# Fitting a minibinder to the PB1 domain of neutrophil cytosol factor 4

A leucine stands out on one helix of the PB1 domain of mouse neutrophil cytosol factor 4, an oily side chain at a site rich in aspartate and glutamate. This domain is the target for a helical minibinder of 72 residues. All structures and binding outcomes here are computed, and none comes from an experiment.

The target sequence: TNWLRCYFYEDTGKTIKDIAVEEDLSSTPLFKDLLALMRREFQREDIALSYQDAEGDLVRLLSDEDVGLMVKQARGLPSQKRLFPWKLHVTQK

The starting binder: SLTVREILERNIDYVVREVRRHFGDDYSYVSVKQVFILALVRNGVPLDEIYSEEEDKRILFEYTMEVLRRLQ

Structure prediction before any mutation:
Amino acid sequence: TNWLRCYFYEDTGKTIKDIAVEEDLSSTPLFKDLLALMRREFQREDIALSYQDAEGDLVRLLSDEDVGLMVKQARGLPSQKRLFPWKLHVTQK
Amino acid sequence: SLTVREILERNIDYVVREVRRHFGDDYSYVSVKQVFILALVRNGVPLDEIYSEEEDKRILFEYTMEVLRRLQ
């Protein structure tokens, strides 16, 4: 089982939710599929997704290429076991 | 083969256009850096080099600031 850690930002504070992902995130997902998953998990349509790059900057996910960089960064770790969990930052628009 | 500097130089106009297209006037330093990193990766620069090599980071910072200047 692969785990995706999501940091969801609300007006009342930050919530951490770990989502078990069985199949679609074992490879590089399409941006629209990742966004649809997050919309379902948080029951909100008006969300933006970001990840933290290797320098600590929050980078918006806007395309399949952005998702690819996020995955590639995770796979660049010394251990293949470090590919997961991916950390997503979810904000309301 | 192209160096990091040559890749960034050749992509200045592309990065300006992409940042304006995606962010309009709501761009930031990170917006510009991200589009340049995509250009580097497309041109075969290893992602781990982009984040670890001090010279590449310095050059990337230089070009990111140049594009921010142009976007004003």

At the start, the binder's second helix runs past target Asp57, Val59, Glu65 and that leucine, Leu69. Its first helix meets target Leu62, and its third reaches target Asp53 and Gln73. Each mutant is built from, and compared with, the best design so far, called the incumbent. Residues belong to the binder unless marked as the target's.

## What does tyrosine in place of Asp56 do?

Predicted binding is much weaker. Asp56, on the fourth helix, has no lasting contact with the target, and the mutant cannot be placed reliably, so contacts offer no explanation. The starting design remains the incumbent.

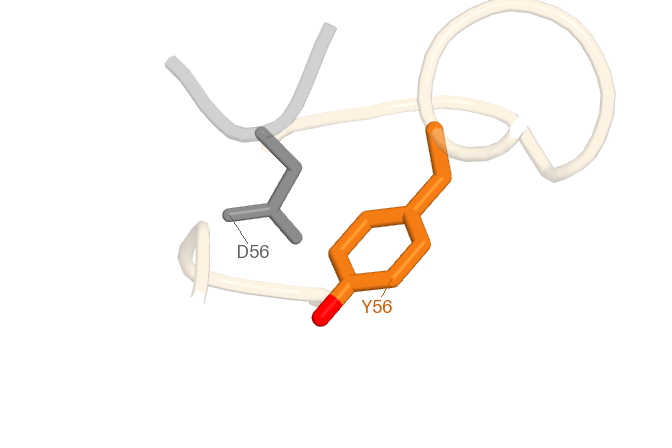
Tyrosine (orange) in place of Asp56 (gray), with no target residue, blue in other close-ups, near enough to draw. Throughout, dashed lines are the polar contacts of just the one model drawn; the text goes by what most predictions agree on, which may be fewer bonds.

## How about lysine in place of Leu38 and glutamate in place of Met65?

Predicted binding is stronger, and both mutations carry forward. Leu38, on the second helix, rests against target Glu65 and Leu69. Lysine lies along target Glu65 and Asp66 and forms a salt bridge with the latter. Its long carbon chain and positive tip plausibly suit this acidic patch better than a purely oily group. Binder position 65 stays clear of the target, but its contribution cannot be separated out.

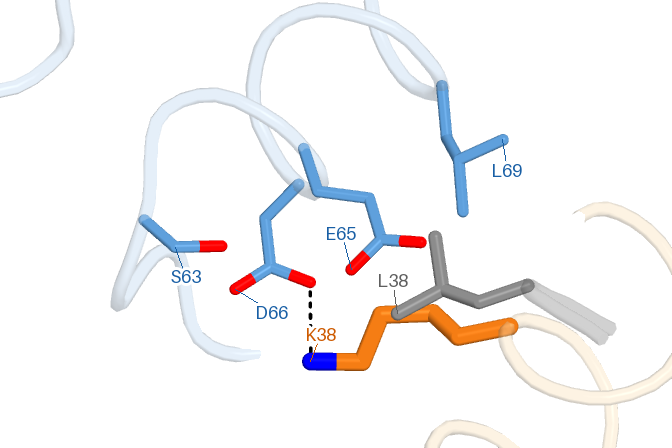
Lysine in place of Leu38, with target Ser63, Glu65, Asp66 and Leu69.

## What comes of arginine in place of Tyr51?

This weakens predicted binding. Tyr51, on the third helix, fits against target Asp53, Ala54, Glu55 and Gln73, hydrogen bonding to the first and last. Arginine makes a salt bridge with target Asp53 and keeps the bond to target Gln73, but the packing goes, and Leu47 loses target Leu69 and Lys72. A charge pair apparently cannot repay the loss of a broad ring.

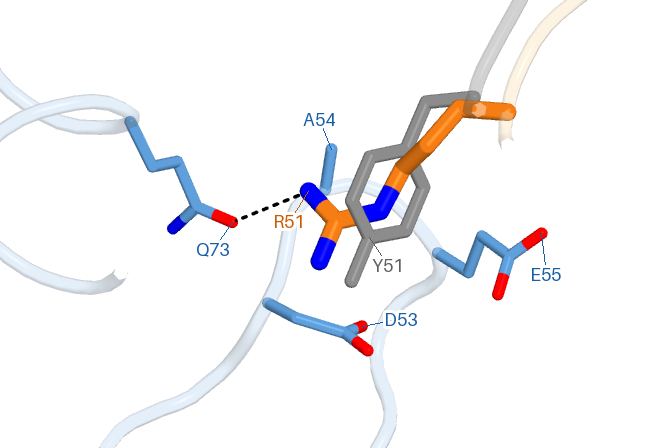
Arginine in place of Tyr51, with target Asp53, Ala54, Glu55 and Gln73.

## What about glutamine in place of Glu18, arginine in place of Tyr51 and lysine in place of Asp56?

Predicted binding is far weaker, with no trustworthy arrangement of the complex. Of the original three, only Tyr51 steadily touches the target. Each mutation makes the binder more positive, which suggests that opposite net charge is not enough at this acidic site.

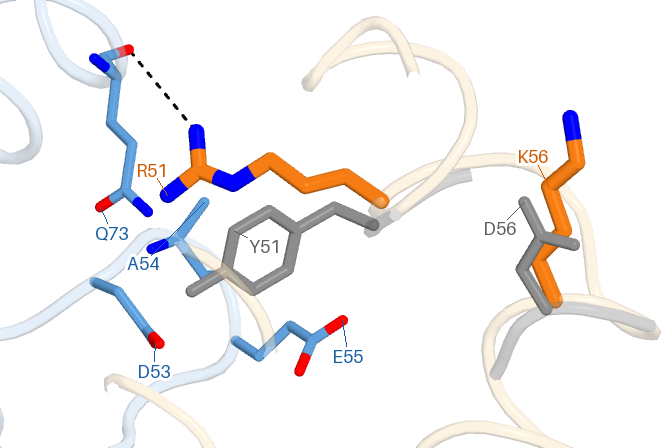
Arginine in place of Tyr51 and lysine in place of Asp56, with target Asp53, Glu55 and Gln73.

## How do tryptophan in place of Val30 and phenylalanine in place of Lys38 fare?

The pair makes predicted binding much weaker. In the incumbent, Val30 nestles against target Asp57 and Val59, while Lys38 pairs with target Asp66. Phenylalanine cannot form that salt bridge, and tryptophan may be too bulky, though the mutant's placement is too uncertain to confirm either cause.

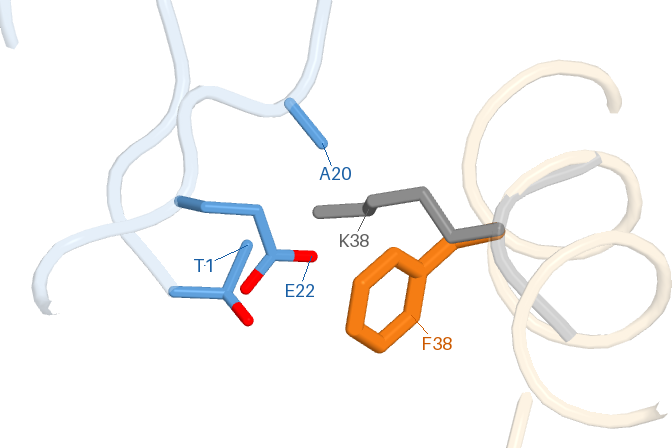
Phenylalanine in place of Lys38, with target Thr1, Ala20 and Glu22.

## What follows from threonine in place of Tyr51 and arginine in place of Lys57?

Weaker predicted binding follows. Threonine reaches only target Ala54, giving up both of tyrosine's hydrogen bonds, while position 57 just grazes target Glu55 before and after. Arg42 gains packing against target Glu65, but Leu47 loses target Leu69. A hydroxyl on so short a side chain probably cannot stand in for tyrosine's.

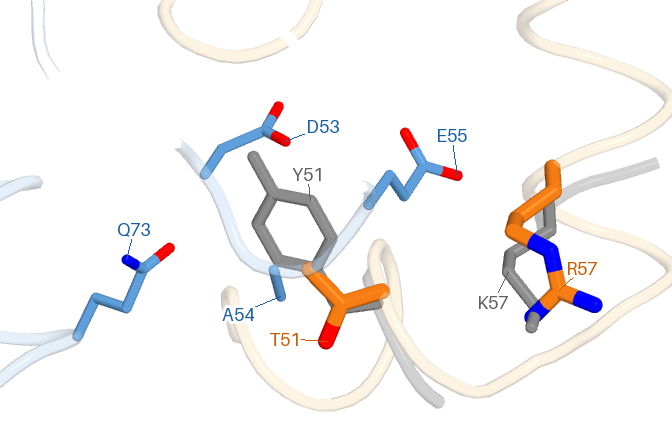
Threonine in place of Tyr51 and arginine in place of Lys57, with target Asp53, Ala54 and Glu55.

## And isoleucine in place of Tyr51?

Predicted binding is weaker. Isoleucine only brushes target Ala54, and its side chain cannot hydrogen bond. Gln34 gains a bond to target Asp66, but Leu47 again parts from target Leu69. This lone mutation suggests that position 51 needs reach and polarity as well as an oily surface.

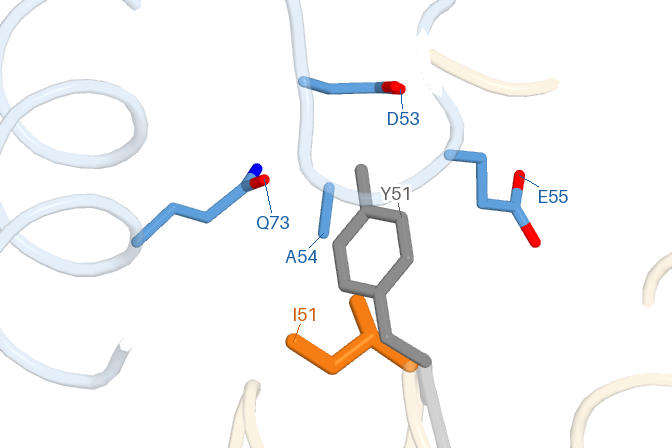
Isoleucine in place of Tyr51, with target Asp53, Ala54, Glu55 and Gln73.

## What happens with tyrosine in place of both Arg42 and Leu47?

Predicted binding becomes much weaker, and no dependable complex emerges. Arg42 had formed a salt bridge with target Glu65, and Leu47 had leaned on target Leu69, Lys72 and Gln73. The lost charge, crowding by a larger ring, or both could be responsible.

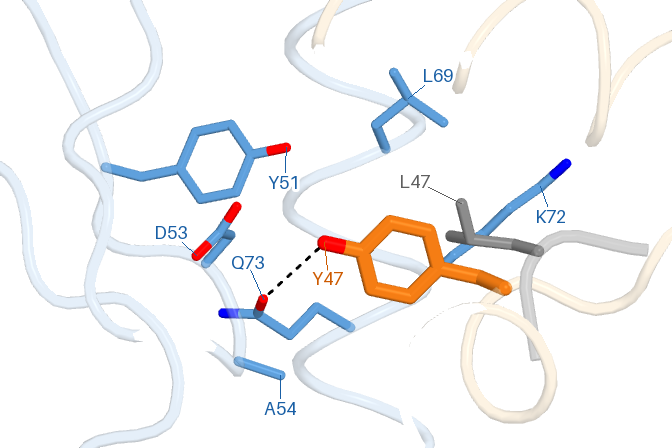
Tyrosine in place of Leu47, with target Leu69, Lys72 and Gln73.

## What of asparagine in place of Asp26, phenylalanine in place of Val35 and isoleucine in place of Lys38?

The result is far weaker predicted binding, with the binder's position in doubt. Neither Asp26 nor Val35 has a regular target partner. Losing the salt bridge from Lys38 to target Asp66 is a plausible cause, though a ring at position 35 might also disturb the binder's fold.

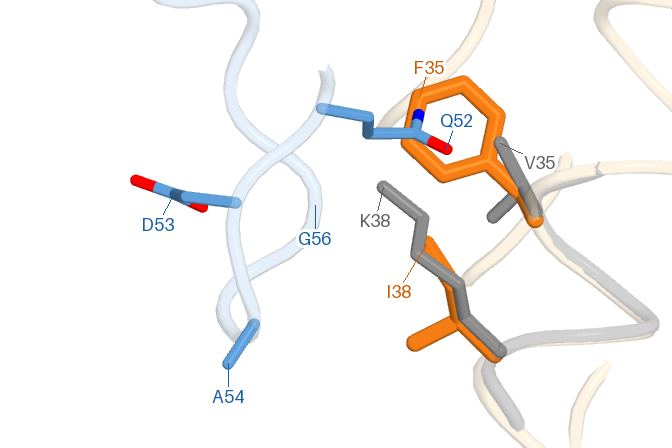
Isoleucine in place of Lys38 and phenylalanine in place of Val35, with target Gln52, Asp53 and Ala54.

## How does the binder take tyrosine in place of Val30 and arginine in place of Lys38?

Its predicted binding is much weaker, and the new contacts cannot be read reliably. Arginine preserves the charge facing target Asp66, so some suspicion falls on putting another large ring where valine meets target Asp57 and Val59. Arginine's different shape may matter too.

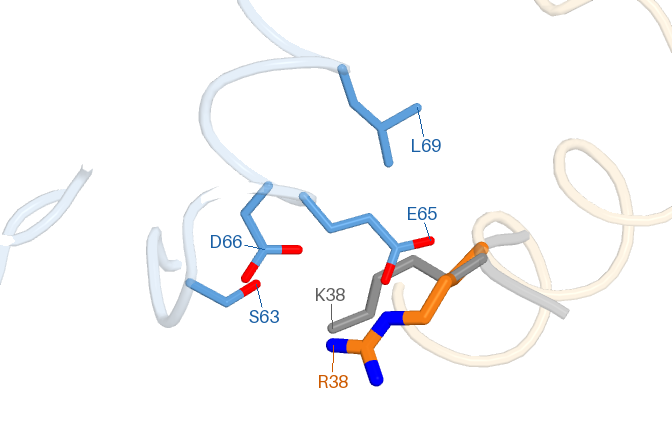
Arginine in place of Lys38, with target Ser63, Glu65, Asp66 and Leu69.

## What does serine in place of Thr3 do?

It strengthens predicted binding, and this mutant becomes the incumbent. Position 3 lies in a loop near the start of the chain, where neither residue engages the target. Gln34 gains a hydrogen bond to target Asp66, but the contacts do not reveal how removing a methyl group elsewhere helps.

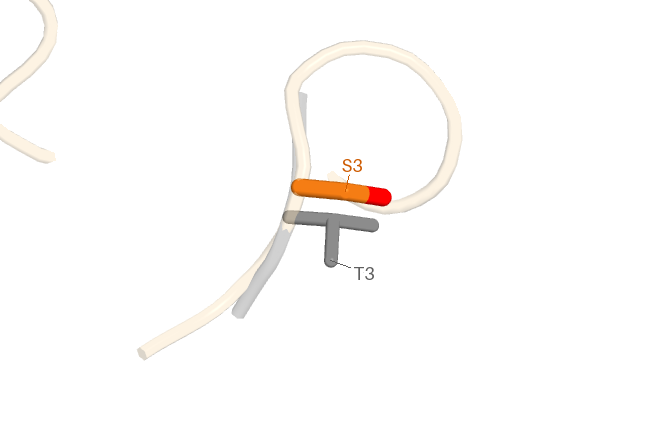
Serine in place of Thr3, with no target residue close enough to show.

## How about glutamate in place of Arg17, isoleucine in place of Val41 and asparagine in place of Arg42?

Predicted binding is much weaker. Position 17 stays off the interface, and isoleucine keeps valine's contact with target Leu69. Short, neutral asparagine, however, only skims target Glu65, where arginine made a salt bridge. Gln34's hydrogen bond and Lys38's packing with target Asp66 also vanish. A looser hold on this acidic pair is a likely explanation.

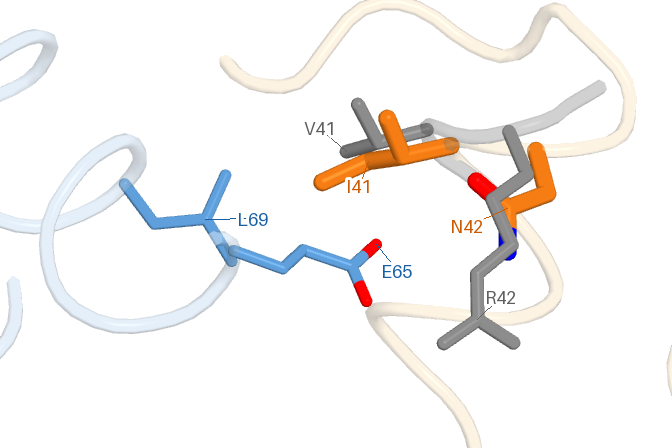
Isoleucine in place of Val41 and asparagine in place of Arg42, with target Glu65 and Leu69.

## What comes of arginine in place of Asp26, asparagine in place of Glu53 and tyrosine in place of Asp56?

Together they give stronger predicted binding, and all three join the incumbent. None of these positions holds a steady target contact before or after. Lys33 even loses its salt bridge to target Asp53, and Gln34 its bond to target Asp66, so contacts do not explain the gain.

Shedding three acidic groups may ease repulsion from the acidic site. Yet tyrosine at position 56 alone made predicted binding much weaker in the starting design, so any benefit seems to depend on context.

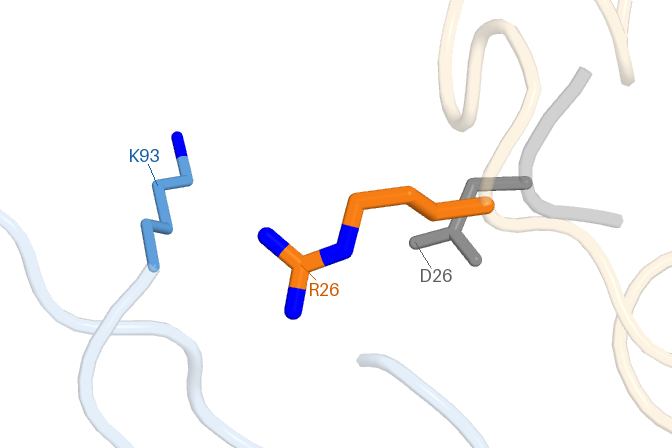
Arginine in place of Asp26, with target Lys93.

## What about leucine in place of Val30, tryptophan in place of Gln34 and lysine in place of Arg42?

Predicted binding turns far weaker. Gln34 touches target Val59 and hydrogen bonds to the backbone of target Arg60. Tryptophan trades that bond for one to target Asp66 and spreads over the target's Tyr51, Val59 and Leu69, while Lys57 gains a salt bridge to target Glu55.

However, Leu30 loses target Val59, Lys42 lets go of target Glu65, and Lys38 stops packing against target Asp66. His22 and Phe23 also lose target Leu62 and Arg60, respectively. The added bulk may be levering the surfaces apart.

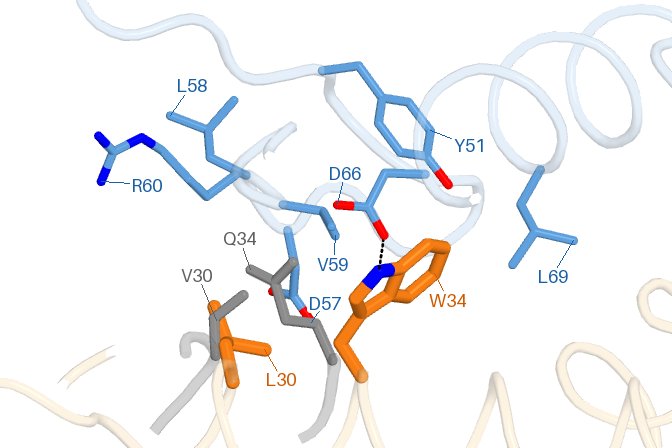
Tryptophan in place of Gln34 and leucine in place of Val30, with target Tyr51, Asp57, Val59 and Asp66.

## How do histidine in place of Gln34, glutamine in place of Leu47 and arginine in place of Tyr51 fare?

They leave predicted binding much weaker and the docking uncertain. Three footholds change at once: Gln34 at target Arg60, Leu47 at target Lys72 and Gln73, and Tyr51 around target Ala54. No single mutation can be blamed.

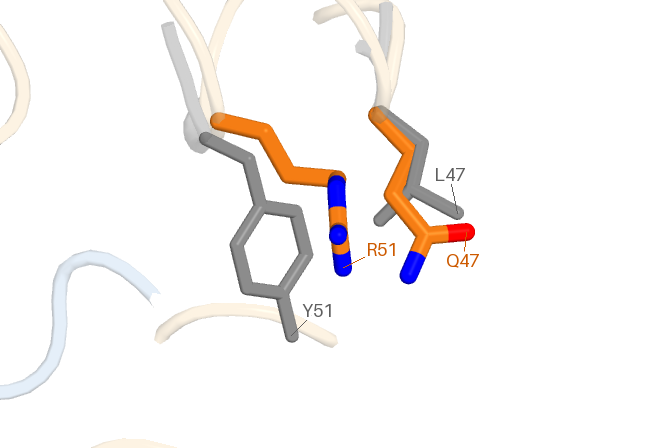
Arginine in place of Tyr51 and glutamine in place of Leu47, with no target residue in drawing range.

## What happens with asparagine in place of His22, alanine in place of Gln34 and valine in place of Thr64?

Predicted binding is essentially unchanged, and the incumbent stays. Asparagine still meets target Leu62, and position 64 remains off the interface. Alanine drops the backbone bond to target Arg60 and hardly reaches target Val59. Lys33 regains its salt bridge to target Asp53, while Tyr51 loses packing against target Gln73. Gln34's bond therefore looks dispensable, at least in this combination.

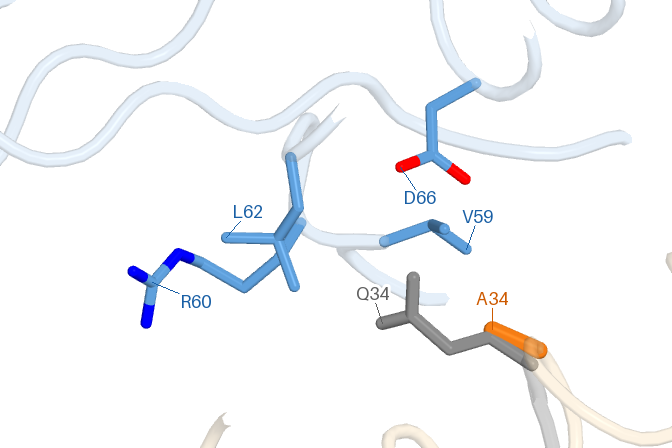
Alanine in place of Gln34, with target Val59, Arg60, Leu62 and Asp66.

## And tyrosine in place of Gln34 with asparagine in place of Lys38?

Predicted binding is much weaker, with no convincing fit. In this incumbent, Lys38 stretches along target Glu65, Asp66 and Leu69, and asparagine has neither its length nor the charge for its salt bridge. Tyrosine may also crowd the space beside target Val59.

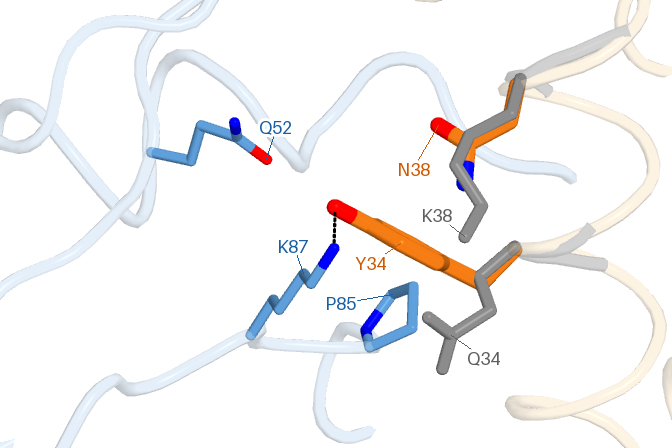
Tyrosine in place of Gln34 and asparagine in place of Lys38, with target Gln52, Pro85 and Lys87.

## What follows from serine in place of Gln34, leucine in place of Val35 and arginine in place of Lys38?

This mutant has weaker predicted binding. Serine keeps target Val59 but lacks the backbone bond, and position 35 still has no target partner. Arginine forms salt bridges with both target Glu65 and Asp66, yet gives up lysine's packing against target Asp66 and Leu69. Arg42 gains packing with target Glu65 as Tyr51 loses it with target Gln73. Close fit may count for more than an extra charge pair.

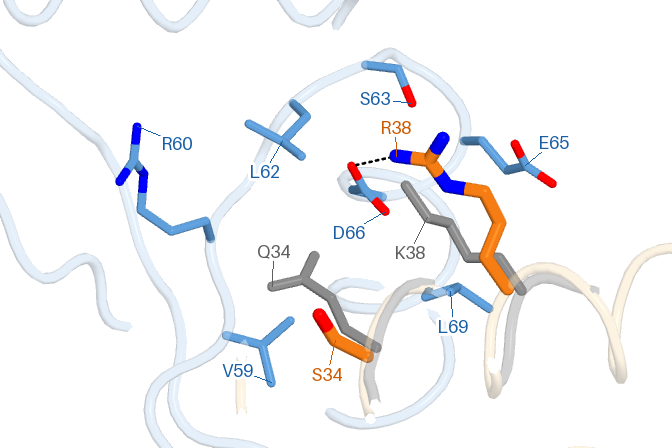
Arginine in place of Lys38 and serine in place of Gln34, with target Val59, Glu65, Asp66 and Leu69.

## What does arginine in place of each of Lys38, Tyr51 and Glu55 do?

It makes predicted binding far weaker. Arg38 pairs with target Glu65 and Asp66, Arg51 pairs with target Asp53 and Glu55, and binder position 55 stays out of contact. Gone are tyrosine's hydrogen bonds, part of lysine's packing, Val30's contact with target Val59 and Leu47's with target Gln73. Again, added salt bridges seem a poor exchange for shape.

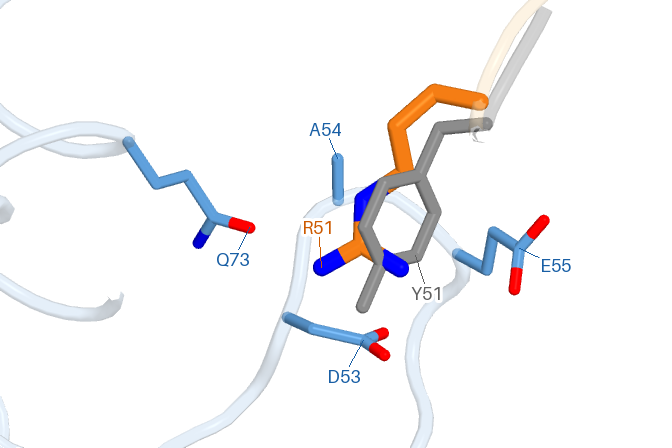
Arginine in place of Tyr51, with target Asp53, Ala54, Glu55 and Gln73.

## What does this target want from a binder?

The best design overall carries serine in place of Thr3, arginine in place of Asp26, lysine in place of Leu38, asparagine in place of Glu53, tyrosine in place of Asp56 and glutamate in place of Met65. Its predicted binding is much stronger than the starting design's, and its interface is modelled with confidence.

The final binder: SLSVREILERNIDYVVREVRRHFGDRYSYVSVKQVFIKALVRNGVPLDEIYSNEEYKRILFEYTEEVLRRLQ

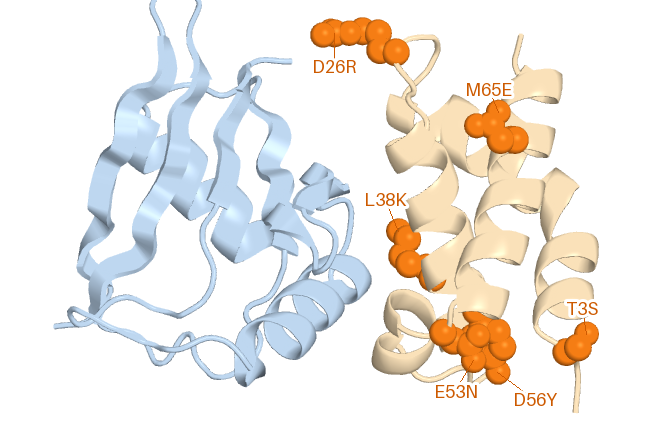
The final complex, with the target pale blue, the binder pale orange and side chains that differ from the start as orange spheres.

The predictions favor long, positive side chains along the second helix: Lys33 for target Glu55 and Asp57, Lys38 for target Asp66, and Arg42 for target Glu65. Every mutant that swaps lysine and arginine at position 38 or 42 has weaker predicted binding, though always alongside other mutations.

Around those charges, they favor modest oily residues: Val30 against target Val59, Val41 against target Leu69, and Leu47 against target Lys72 and Gln73. His22 and Phe23 cover target Leu62. At position 51, tyrosine's combination of a broad ring and hydrogen bonds is preferred to arginine, isoleucine and probably threonine.

The predictions argue against large rings at positions 30 and 34, removing the charge at 38 or 42, and trading packing for salt bridges, although most of that evidence comes from combined mutations. Positions off the interface also shift predicted binding, in ways that contacts alone do not foretell.